Biochemist: The target is a carrier domain-containing protein from Streptomyces.

Target sequence: MTFVPELEAPPMTVAEMTEVWTSAFGTAHLGAHDDFFDCGGHSLTAARISQQIEVLTGVRLPALAVFDNPTPAGLTQVVNRTLQHTAGRS

Starting nanobody, numbered sequentially: EVQLVESGGGVVQPGGSLRLSCAASGFTISKYLTYWYRQAAGIERELIASIGALGFTNYADSVKGRFTISRDNSENTMYLQMNSLRAEDTGLYYCVKKTYSSNLFEEDLDVWGQGTLVTVSS

A model of the two together, with the target as the first chain:
């Protein structure tokens, strides 16, 4: 019987993602469930978010991923799925 | 001036180990995505490992499980620990700092080191 290891890298947190969004939108107040489009997001905003995620994690996301997952909480789940398949946190 | 200087290359036998160093100057290495490339003679450069600002690491399948990227922020230095080396790992190894531009018409001007040679001799 093979036992699956429980040791995995810590995921990216929703708080870290919310900081990314705060920086990209240039606002002091942005919550984990605020909608990208309601906050005035557009293609440049999505590119800034995507670039910062790559800087922080090495995960390359297309801007479309931001549009399809238009809250910090939702986008965090996408990034963490990718990290579980490609990387560890050191 | 932003610079990257690789060191630690050399000649090793198959199954051996080496640790490469990439000393950064002119920027804080822990704030940027940085990575290792390698190039064998007659082959395009291969991205083999990266480390992001939050410490997340990524590896090419060809080196996963054998190589470990890390950094020492107090020394402003990135490392590549290479274990279980094979003949196909022979090549010139570069460290690279990713540079981003918000202007779509400007080229992405990554900063490259000069490279350090790794030879795995059978």
């Amino acid at each position: 019987m093979t036992f699956v290891p429980e040791l995995e890298a810590p995921p990216m947190t929703v708080a870290e993602m919310t900081e990314v969004w705060t920086s990209a939108f240039g606002t002091a107040h942005l919550g984990a469930h605020d909608d990208f489009f309601d906050c005035g997001g557009h293609s440049l905003t999505a590119a800034r978010i995507s670039q910062q995620i790559e800087v922080l994690t090495g995960v390359r996301l297309p801007a479309l991923a931001v549009f399809d997952n238009p809250t910090p909480a939702g986008l965090t789940q996408v990034v963490n799925r990718t990290l579980q398949h490609t990387a560890g946190r050191s | 001036e932003v610079q990257l200087v690789e060191s630690g290359g050399g000649v090793v036998q198959p199954g051996g180990s080496l640790r490469l160093s990439c000393a950064a100057s002119g920027f804080t290495i822990s704030k940027y995505l940085t990575y290792w490339y390698r190039q064998a003679a007659g082959i395009e450069r291969e991205l083999i490992a990266s480390i992001g600002a939050l410490g997340f690491t990524n590896y090419a399948d060809s080196v996963k499980g054998r190589f470990t990227i890390s950094r020492d922020n107090s020394e402003n230095t990135m490392y590549l620990q290479m274990n279980s080396l094979r003949a196909e790992d022979t090549g010139l190894y570069y460290c690279v700092k990713k540079t981003y531009s918000s202007n779509l018409f400007e080229e992405d001007l990554d900063v490259w080191g000069q490279g350090t040679l790794v030879t795995v001799s059978s």

All structures and binding changes here are computed predictions, unconfirmed by measurement.

If we introduce Y100H, should we expect the binder to improve?

Structural biologist: No, expect a large decline. Y100, in CDR3, lies against target Q51 and V55 and hydrogen-bonds to target E54. Histidine may be too short to do both, though the variant has no reliable pose to confirm that.

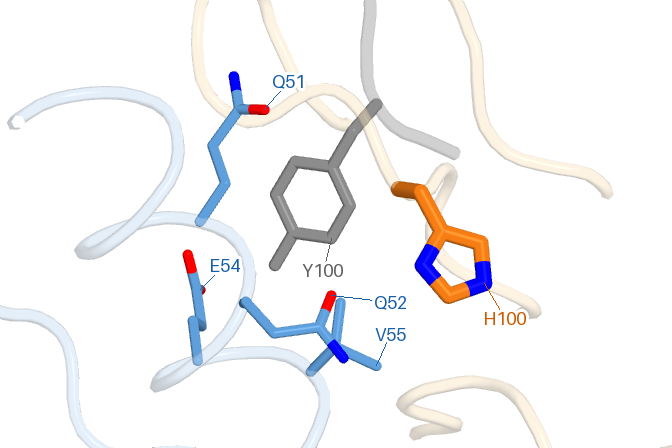
Y100H overlaid on the baseline pose, with the old side chain gray, the new one orange and target Q51, E54 and V55 blue. The close-ups each come from a single predicted structure, whose polar contacts are dashed; the discussion ignores those that don't recur across predictions.

Biochemist: Does G52I/T57L reduce the binder's affinity?

Structural biologist: Yes, predicted affinity drops sharply. In CDR2, G52 grazes target V55, L56 and T57, while the binder's own T57 hydrogen-bonds to the backbone of target G88. The variant's placement is uncertain, and neither substitution can be blamed alone.

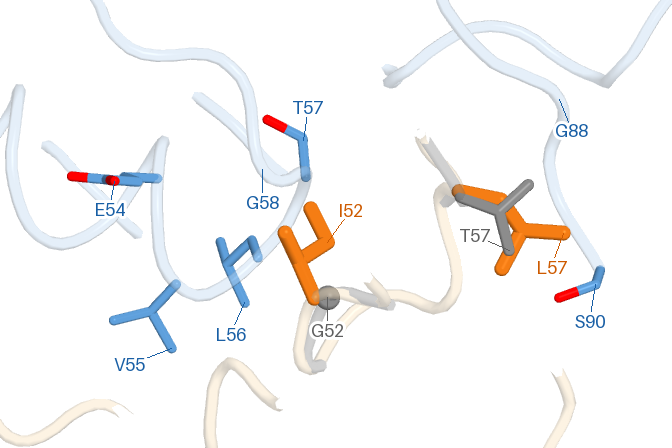
G52I/T57L overlaid on the baseline pose, near target V55, L56, T57 and G88.

Biochemist: I can only budget for improvements. Does G52L qualify?

Structural biologist: It doesn't; predicted binding falls steeply. No dependable pose emerges, but glycine already sits close to the target, so leucine probably lacks room.

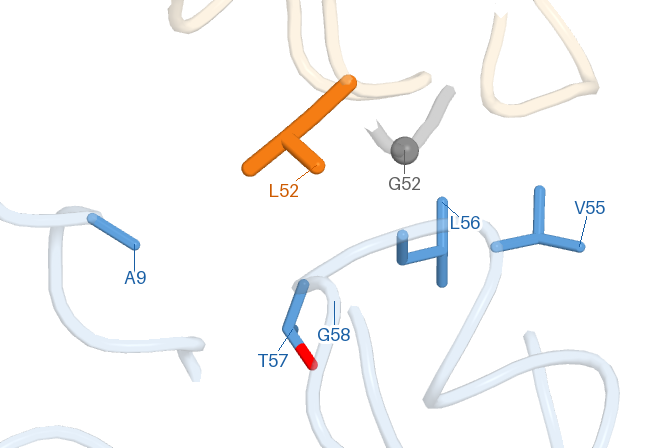
G52L with target V55, L56 and T57.

Biochemist: Should we expect G52W/T57H to help?

Structural biologist: No, expect a major loss. Tryptophan could crowd the same tight spot, but the complex is poorly defined and histidine may contribute too.

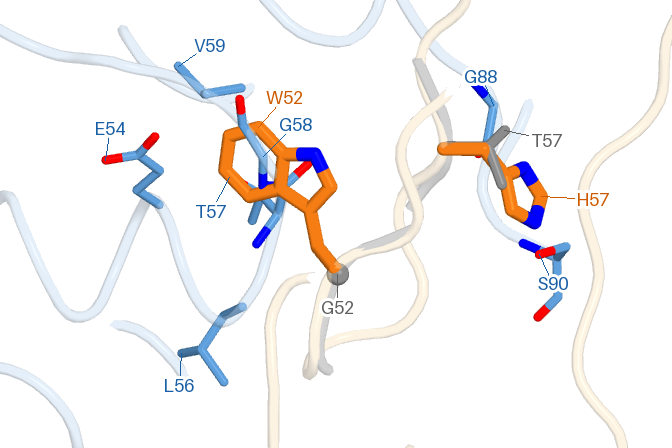
G52W/T57H overlaid on the baseline pose, near target L56, T57 and G88.

Biochemist: Does Y100T weaken binding?

Structural biologist: Yes, greatly, in the prediction. The variant cannot be placed reliably. Threonine keeps a hydroxyl, but presumably cannot reach target E54 or cover V55 as the ring does.

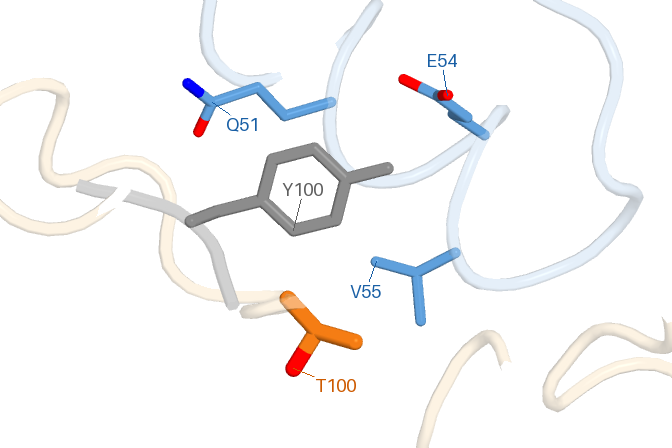
Y100T overlaid on the baseline pose, near target Q51, E54 and V55.

Biochemist: Does A53Y/F56W qualify as an improvement?

Structural biologist: It doesn't; computed binding is much weaker. In CDR2, A53 nestles against target V55 and L56 with backbone hydrogen bonds, and F56 contacts target P11, M12, T57, L83 and R89. Either enlargement might overfill its site, but there is no trustworthy pose to check.

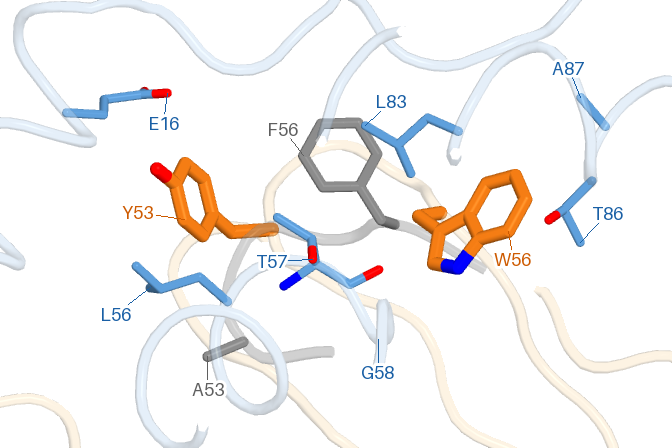
A53Y/F56W with target L56, T57 and L83.

Biochemist: Would L33R improve the binder?

Structural biologist: No, expect a steep decline. L33, in CDR1, rests on target E54, V55 and G58. Arginine might seem a partner for that glutamate, yet it yields no convincing pose. Compact, nonpolar packing probably matters more here.

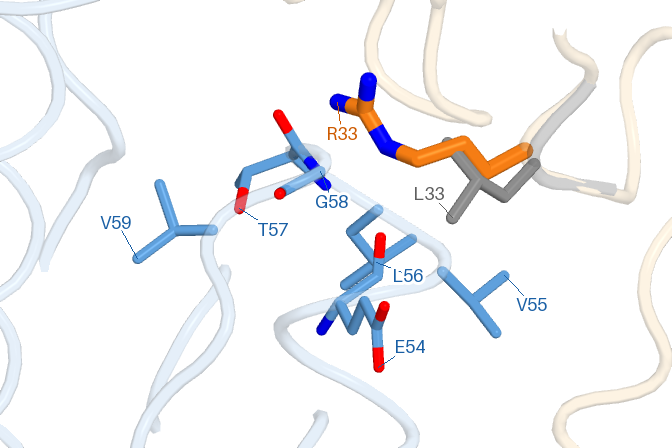
L33R overlaid on the baseline pose, near target E54, V55 and G58.

Biochemist: Does F56R lower affinity?

Structural biologist: Yes, modelled affinity is far lower. The new contacts are uncertain, but a flexible, charged chain probably replaces the ring poorly among nonpolar target P11, M12 and L83.

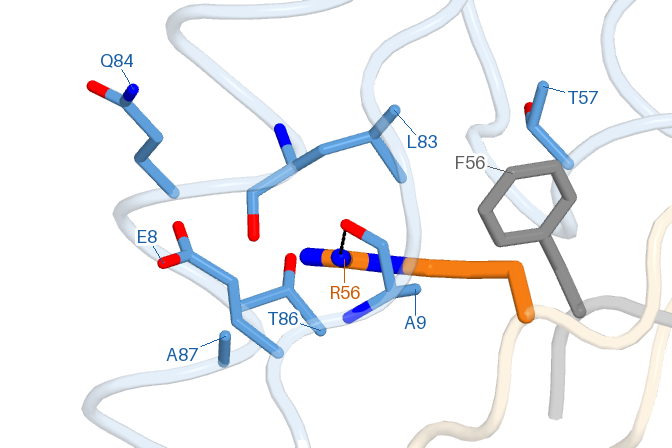
F56R with target A9, T57 and L83.

Biochemist: Does G55S earn a place in the budget?

Structural biologist: It doesn't; predicted binding drops heavily. The backbone of G55, in CDR2, hydrogen-bonds to target S90. Glycine may permit a turn that other residues strain, though the variant's pose is unresolved.

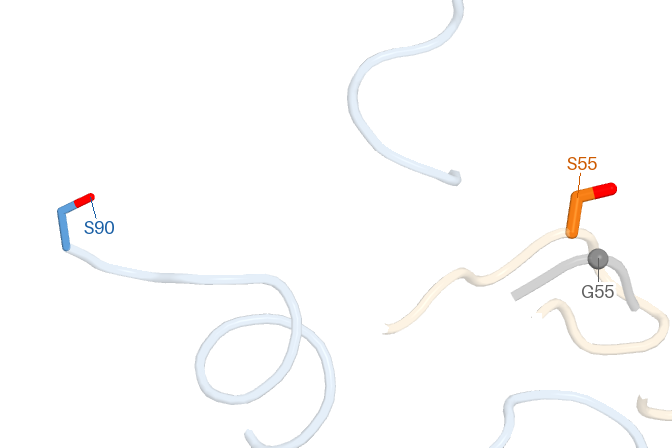
G55S with target S90.

Biochemist: Should we expect a gain from L54V?

Structural biologist: No, expect a decline. L54, in CDR2, touches target E16 and L56 and pairs with the latter's backbone. Valine is shorter and branches nearer the main chain, which may spoil that fit; its contacts cannot be assigned confidently.

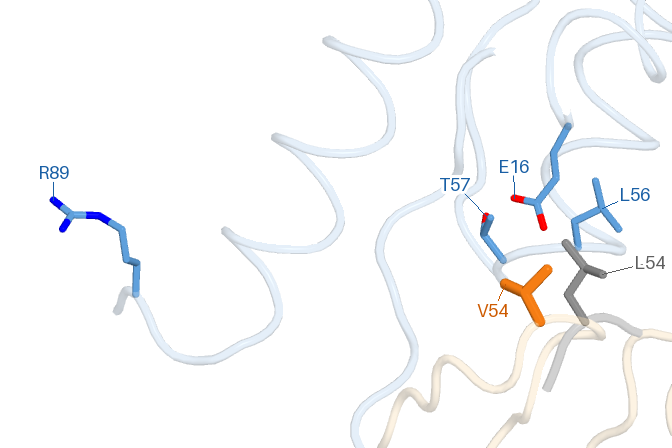
L54V with target E16 and L56.

Biochemist: Does T57L/Y100R reduce affinity?

Structural biologist: Yes, a large decrease is predicted. The binder gives up both the threonine hydroxyl near target G88 and the tyrosine that reaches target E54. No reliable pose results, and this round cannot separate the two effects. The starting design remains the baseline.

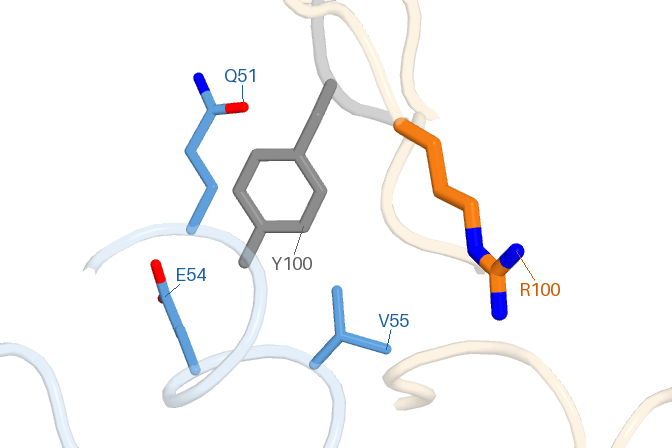
Y100R overlaid on the baseline pose, near target Q51, E54 and V55.

Biochemist: Does Y32H/F56Y qualify as a gain?

Structural biologist: It qualifies; predicted binding goes up. In CDR1, residue 32 only brushes target V55, before and after. Y56 keeps the contacts with target T57, L83 and R89, and adds hydrogen bonds to target R89 and the backbone of P10 and M12. Elsewhere, binder Y100 gains a bond to the backbone of target Q51, and binder L104 meets target L44. The added hydroxyl is a plausible cause, but it is not isolated. Both substitutions enter the baseline.

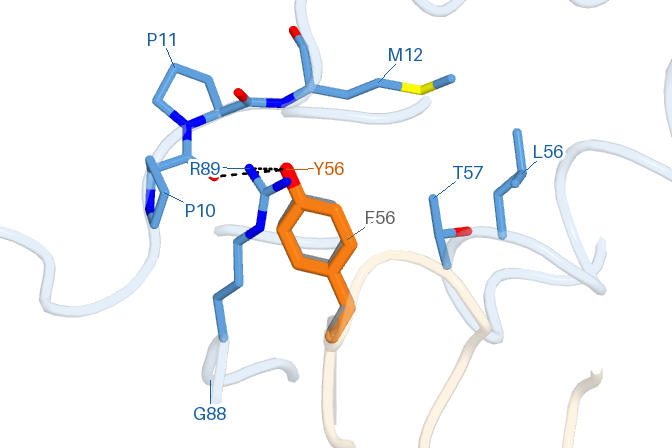
F56Y with target P10, M12 and R89.

Biochemist: On this baseline, should Y100T help?

Structural biologist: No, expect a large decline again. Threonine still touches target Q51, but loses V55 and the hydrogen bonds to E54 and the Q51 backbone, suggesting that tyrosine's reach matters. Binder G55 also loses a bond to target S90.

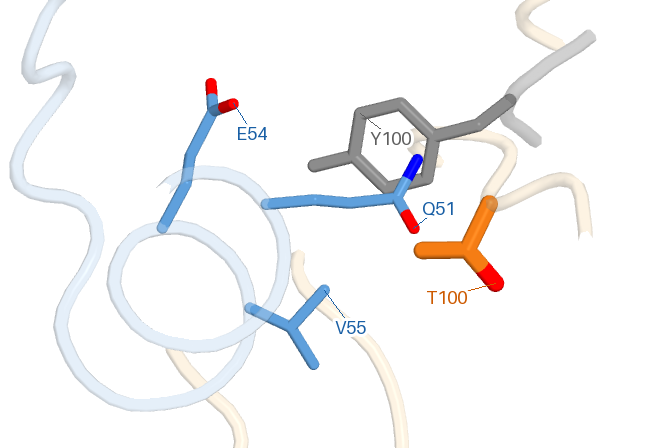
Y100T with target Q51, E54 and V55.

Biochemist: Does Y56R/T57I weaken binding?

Structural biologist: Yes, severely, by prediction. Arginine stays against target A9, T57 and L83 but makes none of tyrosine's hydrogen bonds, while isoleucine loses the links to target G88. The pose shifts, and binder N58 lets go of target T86. Either substitution could be responsible.

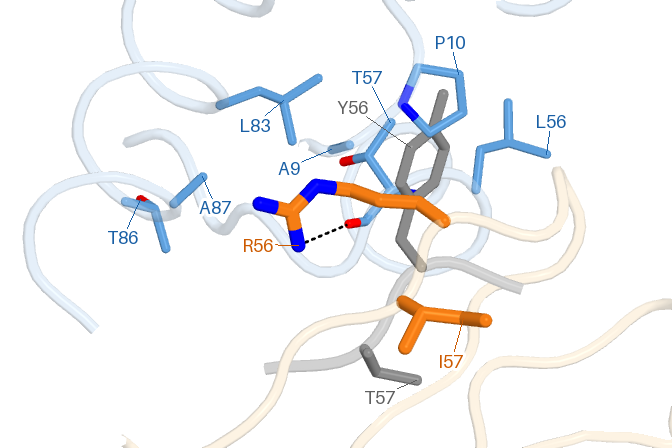
Y56R/T57I with target A9, P10, T57 and L83.

Biochemist: Is L54R/G55Y worth the budget?

Structural biologist: It isn't; computed binding goes far down. R54 forms a salt bridge with target E16, but Y55 loses glycine's bonds to target S90 and only skims target V4. The binder shifts, and its T57 loses the bonds to target G88. One new charge pair apparently cannot offset that disruption.

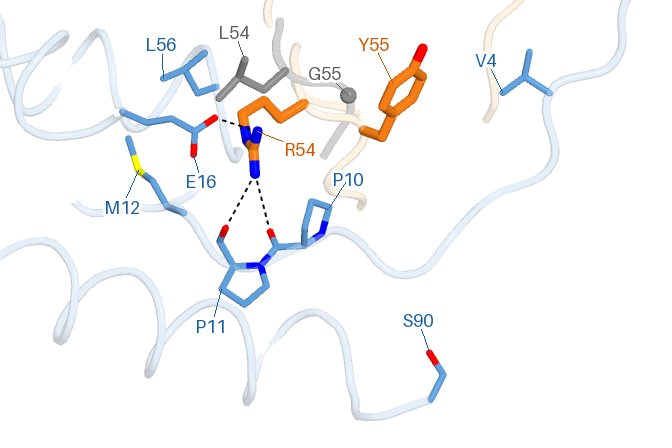
L54R/G55Y with target V4, E16, L56 and S90.

Biochemist: If we introduce G52S, should the binder improve?

Structural biologist: Yes, expect a large improvement. Where glycine made only glancing contact, serine fits against target T57 and hydrogen-bonds to the backbone of target L56. It seems to fill a gap too small for leucine. The gain comes even though binder A53 loses its backbone bond to target L56 and binder N58 leaves target T86. G52S joins the baseline.

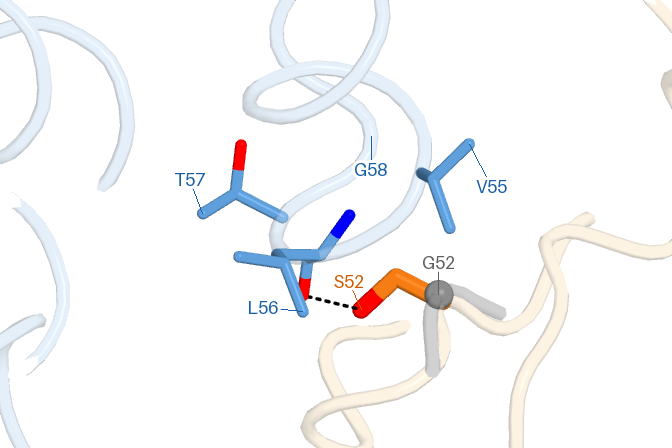
G52S with target L56 and T57.

Biochemist: Does L33V reduce affinity?

Structural biologist: Yes, predicted affinity decreases. Valine still meets target E54 and V55 but no longer reaches G58. Binder Y35 gains hydrogen bonds to target E54 and R60, apparently too little to make up for the shorter side chain.

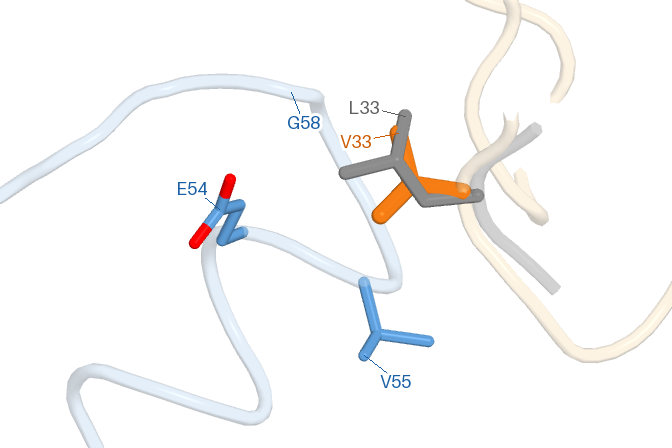
L33V with target E54, V55 and G58.

Biochemist: Does Y100Q make the cut?

Structural biologist: It doesn't; modelled binding goes down. Glutamine retains contact with target Q51 and V55 and hydrogen-bonds to target Q52, but loses the bonds to E54 and the Q51 backbone. A rigid ring probably suits this helix better than a flexible amide.

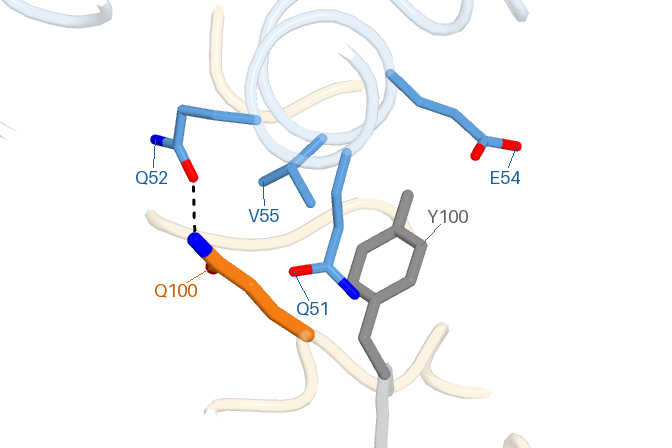
Y100Q with target Q51, Q52, E54 and V55.

Biochemist: Should we expect S52A to improve things?

Structural biologist: No, expect no meaningful change. Alanine loses the hydrogen bond to target L56 but still rests on target T57. That suggests serine's advantage over glycine comes mainly from filling space or steadying the loop, with its hydroxyl dispensable. The baseline keeps serine.

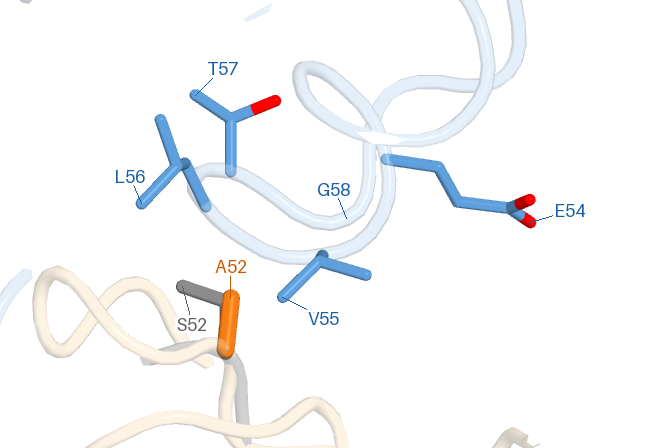
S52A with target L56 and T57.

Biochemist: Which design comes out best overall?

Structural biologist: The one carrying Y32H/G52S/F56Y. It is predicted to bind far better than the start, with a confidently modelled interface.

Its sequence: EVQLVESGGGVVQPGGSLRLSCAASGFTISKHLTYWYRQAAGIERELIASISALGYTNYADSVKGRFTISRDNSENTMYLQMNSLRAEDTGLYYCVKKTYSSNLFEEDLDVWGQGTLVTVSS

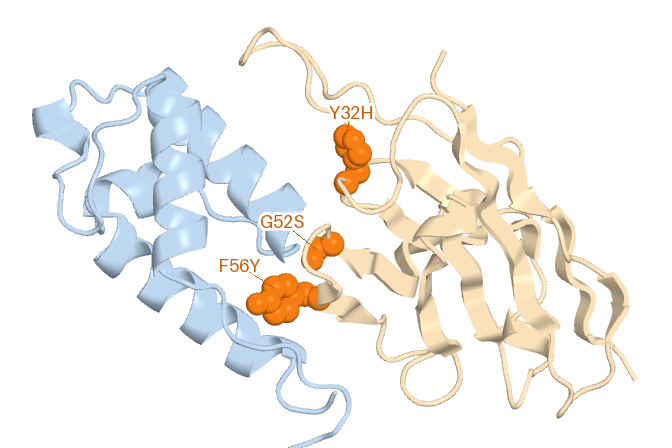
The final complex, with the target pale blue, the binder pale orange and the Y32H/G52S/F56Y side chains as orange spheres.

Biochemist: So what does this target want from a binder?

Structural biologist: The predictions favor a close-fitting CDR2. Binder position 52 does best with a small side chain, serine or alanine, against target T57, while binder A53 and L54 pair with the backbone of target V55 and L56. At binder position 56, they favor tyrosine, introduced together with H32, whose ring meets target L83 and whose hydroxyl can reach the backbone of target P10 and M12.

Outside CDR2, they favor leucine at 33, long enough to reach target G58, and tyrosine at 100, combining packing and hydrogen bonds along target Q51, E54 and V55. Binder L104 adds nonpolar contact with target L44 and A47, though no round varies it.

They disfavor bulk at binder position 52, arginine at 33 or 56, shortening either L33 or L54 to valine, and every replacement tried for G55 or Y100.